# A minibinder against a Serratia N-acetyltransferase

The target was an N-acetyltransferase from Serratia.

Target sequence: MAVSIEETAVTDTGFAALVTALDDYQQPLYPAASCYSVSVEEMTSSETCAFVAKSAGDYAGCGCLYISEGKIAEIKRMYVDPRFRGQGIAYRLIEVIEQKAQSLGYGELYLETGVNQPEAISLYRKTGYRQTTRFGNYPPDPLSIYMMKRLKGQA

Starting binder: RRRRRYSLRDFLRRVRRLLRRGEEYNEENVLMSLFGQAEDFDLESDEERRLVAEYRRLFRAWNDDEDDEDVLAELRAEFRRLLALVQ

This is the structural model for those sequences.
Amino acid sequence: MAVSIEETAVTDTGFAALVTALDDYQQPLYPAASCYSVSVEEMTSSETCAFVAKSAGDYAGCGCLYISEGKIAEIKRMYVDPRFRGQGIAYRLIEVIEQKAQSLGYGELYLETGVNQPEAISLYRKTGYRQTTRFGNYPPDPLSIYMMKRLKGQA
Amino acid sequence: RRRRRYSLRDFLRRVRRLLRRGEEYNEENVLMSLFGQAEDFDLESDEERRLVAEYRRLFRAWNDDEDDEDVLAELRAEFRRLLALVQ
């Protein structure tokens, strides 16, 4: 079945629903102080590019490219609805986000994830992300894992 | 890059609590977390500096070759030495 990836507004209702599902998924995994979610306001006021995956008209997944104050390019808000897992949707979203970061001139793409998300860690490693040191304004947190990939070609 | 100091022992106590909860935490993921913050610790003794330096060396070697079981075994042993600082 064909899956399309579309850039969307951070205020898109389908994107918002997926972000809510992600928050519900993450809430029992970490204490609130270790949840480093970005708000809609933060995404709106920053250089954020939001993406959704659709399958047969259904919102199947989301992710965004978030550019922080220090001009650090970061993947945020990655989520695939469990009903659509196993179809390579997360790979497709990562690829599109990387392409967007490259088009904006970024040579590195970062992320933070948690020790309780082994599937996310595995996914990022399989797509070429490797452990790096803490970046940006993240506080030290033993629940946090930081990864980075050098993006190919800036032509 | 601006760095904030963080007590190695306080961090290790938090890690030890996570490991006691055990069922939802993968040891390799905790190793990755410790590495991510190893440059930011306030290291107060020669023992702490030596252990963190060796941990970082082993982690980089393992991160370069994920299939090296001998390096992973050494990394786990070093991790346990770090945890022993707070028992």

All structures and binding effects described here were computed, not measured.

## The N-terminus and the patch around target Val115

The first variant was R1H/N29L/N63Q. Binder Arg1 had no steady contact, and Asn63 only grazed the target. Asn29, early in helix 2, hydrogen-bonded to the backbone of target Val115 and lay against Val115, Ile121 and Ile145. The variant was predicted to bind about as tightly as the start, which remained the running best. Leu29 gave up the hydrogen bond but added target Pro118, while Gln63 bonded to the target's Gln131 backbone, so gains and losses may have cancelled.

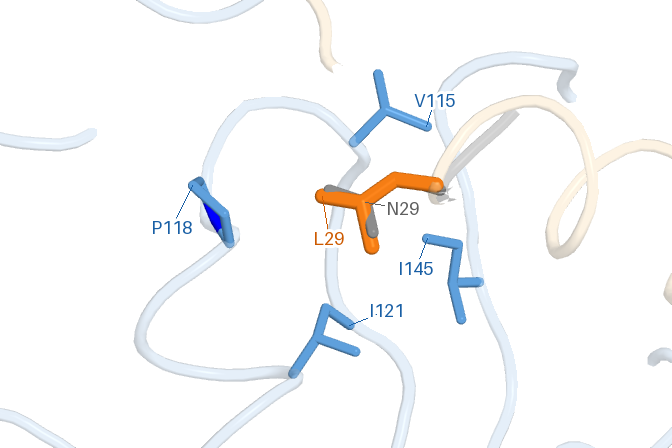
N29L beside target Val115, Pro118, Ile121 and Ile145, with the old side chain gray, the new one orange and target residues blue. The close-ups each come from a single predicted structure, whose polar contacts are dashed; the text counts only contacts that most of the models share.

R1Q changed that free terminal arginine alone. Predicted affinity roughly matched the running best. Gln1 made no steady contact either, suggesting that this position mattered little.

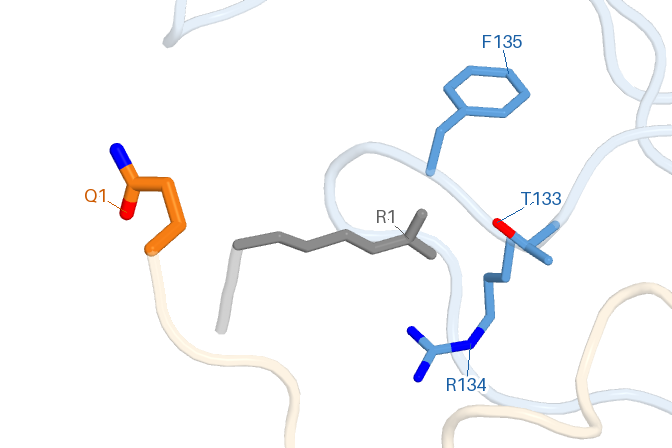
R1Q with target Thr133, Arg134 and Phe135.

R14G/E24Y/E39M replaced binder Arg14, which formed a salt bridge with target Asp141 and leaned on Pro142; Glu24, which brushed target Asn116; and Glu39, which rested on target Thr133. The complex was predicted to form far less readily, and no reliable pose emerged. Glycine removes the arginine's contacts and can loosen a helix, but any of the three could have been responsible.

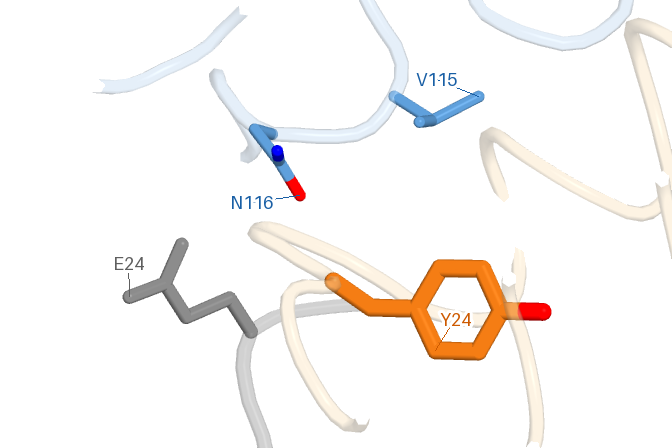
E24Y near target Val115 and Asn116, with the variant laid onto the earlier design's pose.

N29P returned to the binder asparagine bonded to the target's Val115 backbone. This variant was predicted to perform better and became the running best. Pro29 touched only target Val115 and Ile121, so added contact was not the explanation. Proline suits the beginning of a helix and may have stiffened it while offering a nonpolar ring to a nonpolar patch.

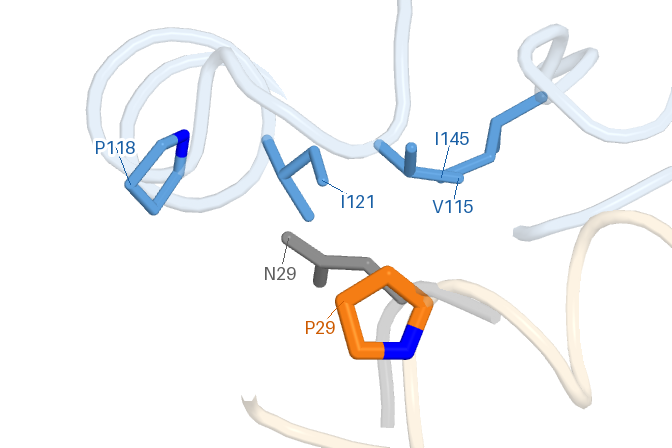
N29P with target Val115, Pro118, Ile121 and Ile145.

## Target Arg134 and the Pro140 loop

D40E lengthened the binder aspartate, just past helix 2, that lay against target Arg134 in a salt bridge. The predicted effect on binding was neutral, and it was not retained. Glu40 kept the bridge, although binder Gln37 and Glu39 lost some packing. Either acid apparently served.

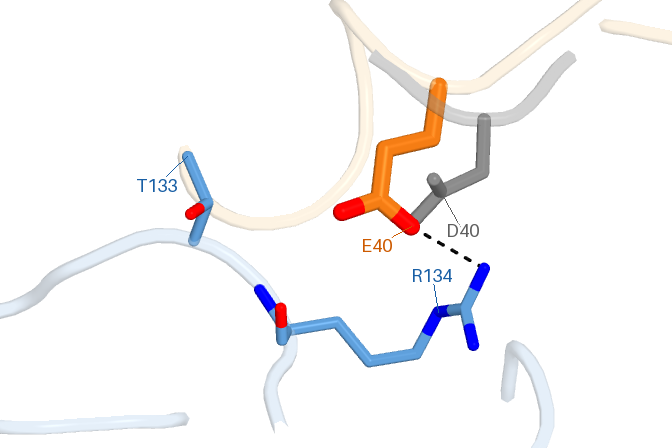
D40E beside target Thr133 and Arg134.

Q37K/D40Y changed that aspartate along with binder Gln37, which sat against target Arg134, Pro140, Asp141 and Tyr146 and bonded to the Asp141 backbone. Predicted affinity fell sharply, and the binder could not be placed with confidence. Removing an acid and adding a positive charge near Arg134 was plausibly unfavorable, though the two effects were not separated.

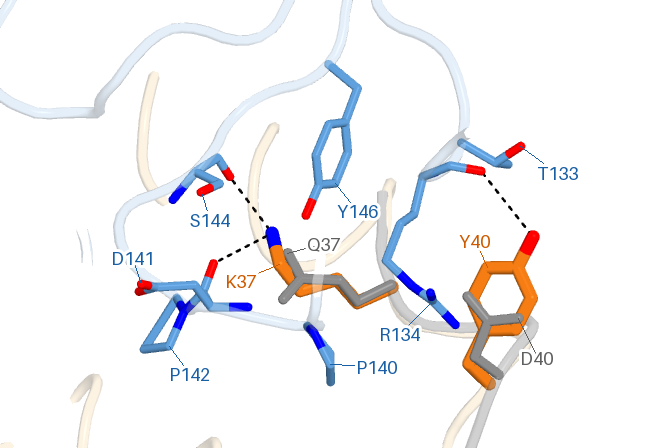
Q37K/D40Y with target Arg134, Pro140, Asp141 and Tyr146.

F11V/F35P replaced two binder phenylalanines: Phe11 in helix 1, lying on target Asp141 and Pro142, and Phe35 in helix 2, on target Thr133. The sequence was predicted to bind much more loosely, again without a credible pose. Valine has less reach than the ring, and proline this deep in a helix tends to break it; either might have sufficed.

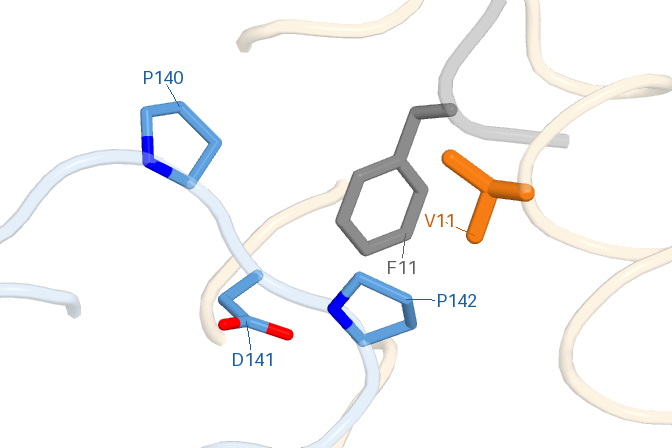
F11V beside target Pro140, Asp141 and Pro142.

Q37H altered only the binder glutamine that reached into the target's Pro140 loop. Predicted affinity rose greatly, making this the running best. His37 no longer leaned on Arg134, but kept the other contacts, including the Asp141 backbone bond, and added a hydrogen bond to target Tyr146. A rigid ring able both to donate and to accept hydrogen bonds probably suited this site better than a flexible amide.

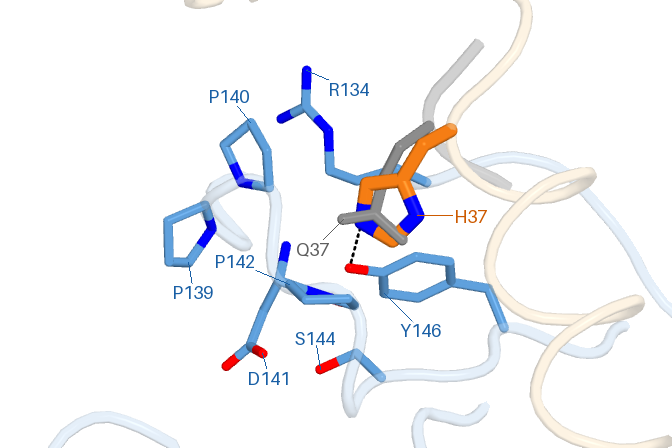
Q37H among target Arg134, Pro140, Asp141, Ser144 and Tyr146.

## Helix 3 and the flanks of helix 2

N63G removed a binder side chain in helix 3 that now rested on target Arg130. The complex was expected to form about as readily, and Asn63 stayed. Gly63 scarcely reached Arg130, so that contact seemed dispensable.

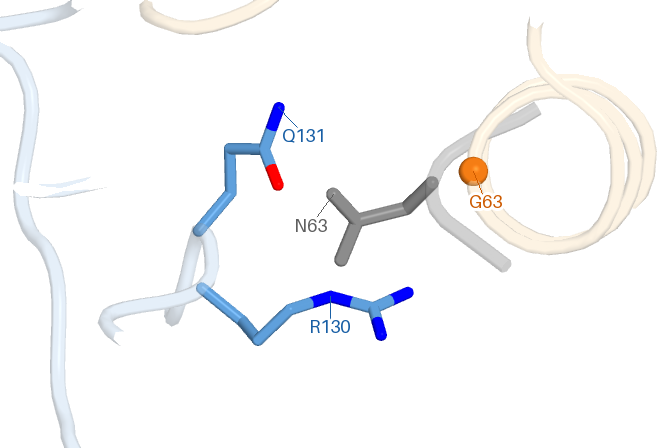
N63G next to target Arg130 and Gln131.

V30D put a charge in helix 2, where binder Val30 just grazed target Val115. It was predicted to perform far worse than the running best. Asp30 also only grazed Val115, but binder Arg14 lost its hold on target Asp141 and Pro142, and binder Leu18 left Pro142. A carboxylate in nonpolar surroundings may have disturbed the seating of helix 1.

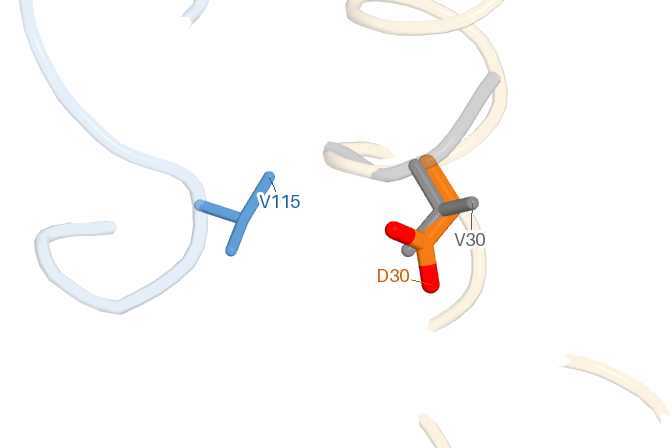
V30D near target Val115.

F11W enlarged the binder ring lying on target Asp141 and Pro142. The computed effect on binding was detrimental. Trp11 kept both contacts and added target Pro140, so the contacts did not explain the loss; the larger ring may have fitted awkwardly.

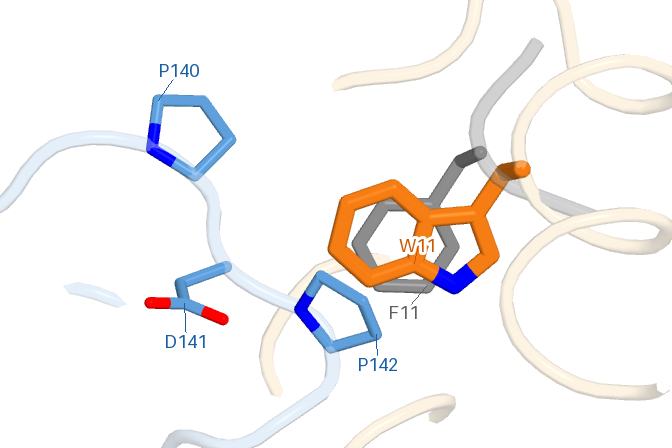
F11W against target Pro140, Asp141 and Pro142.

Y25M/H37I/E66D changed binder Tyr25, then without steady contact; His37, bonded to target Asp141 and Tyr146; and Glu66, in a salt bridge with target Arg125. Predicted affinity weakened greatly. Asp66 kept the bridge and Met25 brushed target Asn116, but Ile37 could make neither hydrogen bond, and binder Ser33 lost its bond to the target's Ser144 backbone. Position 37 was the likeliest cause, though it was not isolated here.

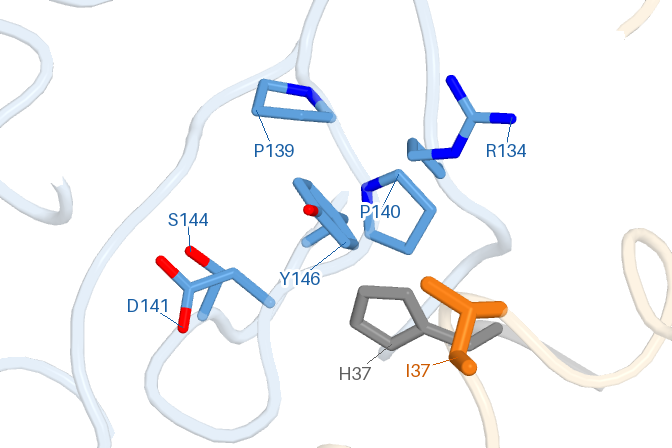
H37I with target Arg134, Pro140, Asp141, Ser144 and Tyr146.

## Helix 1 and the surface around target Gln131

In R14E/E28K/F59Y, binder Arg14 had engaged target Pro140, Asp141 and Pro142, Glu28 had skimmed target Arg125, and Phe59 had covered target Gln131. The sequence was predicted to bind more loosely. Tyr59 stayed on Gln131, Lys28 made no steady contact, and Glu14 retained only Pro142. Both charge reversals put like charges near each other, which may have contributed.

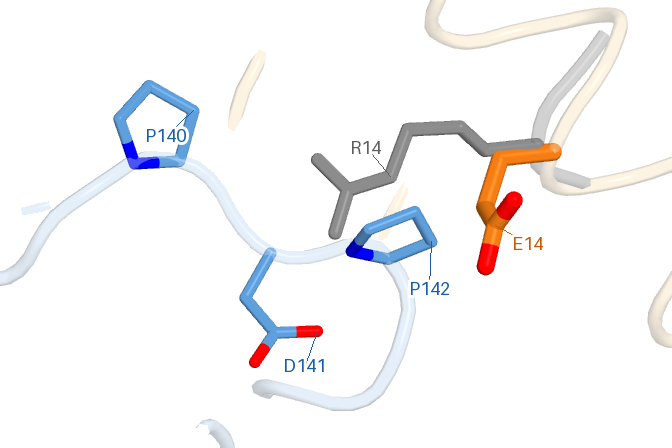
R14E beside target Pro140, Asp141 and Pro142.

M32A/D64E trimmed binder Met32, which spread across target Ile121, Arg125, Gln131, Ile145 and Met147, and lengthened Asp64, which had no steady contact. Predicted affinity increased, and both substitutions passed into the running best. Ala32 touched just Gln131 and Ile145, while binder Phe35 gained target Thr132 and binder Asn63 bonded to Arg125. Glu64 stayed off the interface. The smaller residue may have let the helices settle closer, although glutamate's greater helix propensity could also have helped.

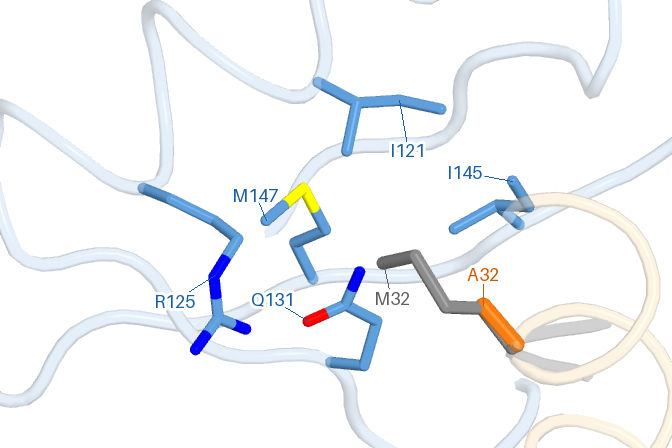
M32A with target Ile121, Arg125, Gln131, Ile145 and Met147.

Y25S/F59I removed two binder rings: Tyr25, now on target Val115 and Asn116, and Phe59, on target Gln131. The complex was predicted to form much less readily. Neither replacement held a steady contact, so lost reach at one or both sites was the probable reason.

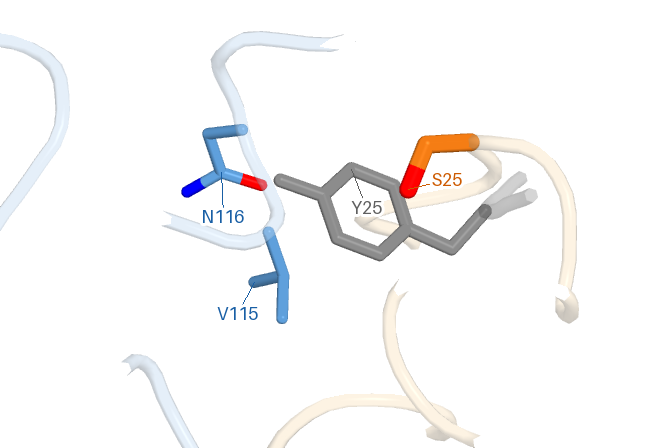
Y25S near target Val115 and Asn116.

R14S/F59W shortened the binder arginine on target Asp141 and Pro142 and enlarged the ring on target Gln131. The variant was predicted to perform far worse. Ser14 kept Pro142 without the salt bridge, Trp59 still met Gln131, and binder Asn63 lost a backbone bond to target Arg130. Lost reach at 14, crowding at 59, or both could have accounted for it.

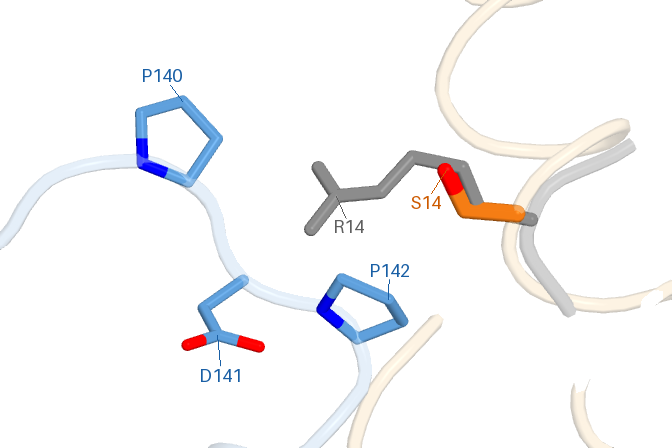
R14S beside target Pro140, Asp141 and Pro142.

R4E/V15Y/V30L changed binder Arg4, which had no steady contact, and Val15 and Val30, which only grazed target Pro142 and Val115, respectively. The predicted effect was favorable, and this became the running best. Tyr15 settled on Pro142, Leu30 reached Val115, and Glu4 brushed target Arg134. Filling the two gaps probably helped, though no single substitution could be credited. Binder Arg14 gained target Leu143 and lost its salt bridge, suggesting that the bridge itself was not essential.

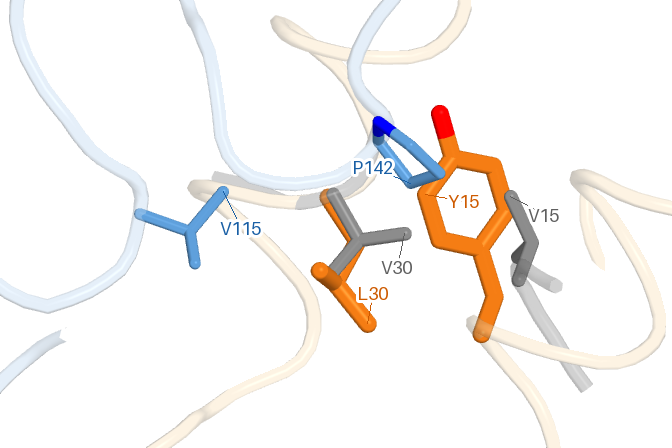
V30L and V15Y with target Val115 and Pro142.

## What the target wanted

The best design overall carried R4E/V15Y/N29P/V30L/M32A/Q37H/D64E. It was predicted to bind far better than the start, with a confidently modelled interface.

Final binder: RRRERYSLRDFLRRYRRLLRRGEEYNEEPLLASLFGHAEDFDLESDEERRLVAEYRRLFRAWNEDEDDEDVLAELRAEFRRLLALVQ

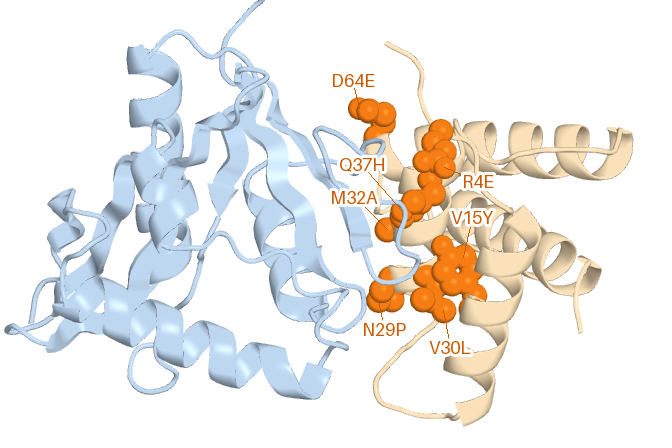
The final complex, with the target pale blue, the binder pale orange and side chains that differ from the start as orange spheres.

The predictions favored an interface centered on binder helix 2. The clearest single gain was histidine at 37, bonded to target Tyr146 and the Asp141 backbone. Nearby, binder Ser33 bonded to the backbone of target Pro142 and Ser144, and binder Gly36 to that of target Arg134, though neither was varied. The target's nonpolar patch of Val115, Ile121 and Ile145 favored proline at 29 and, on evidence from combined substitutions, leucine at 30 and alanine at 32.

On the flanks, the favored binder laid Phe11, Arg14 and Tyr15 over the target's Pro140 to Leu143 loop, Tyr25 on target Val115 and Asn116, and Phe35 and Phe59 on target Gln131. Acids at binder positions 40 and 66 met target Arg134 and Arg125, while positions 1 and 63 were tolerant.

The predictions argued directly against aspartate at 30 and tryptophan at 11. Less certainly, since these changes came in groups, they argued against replacing Arg14, putting lysine or isoleucine at 37, putting proline at 35, or dropping the acid at 40 or the rings at 25 and 59. Extra contacts alone were a poor guide: two of the improved variants touched fewer target residues at a substituted position.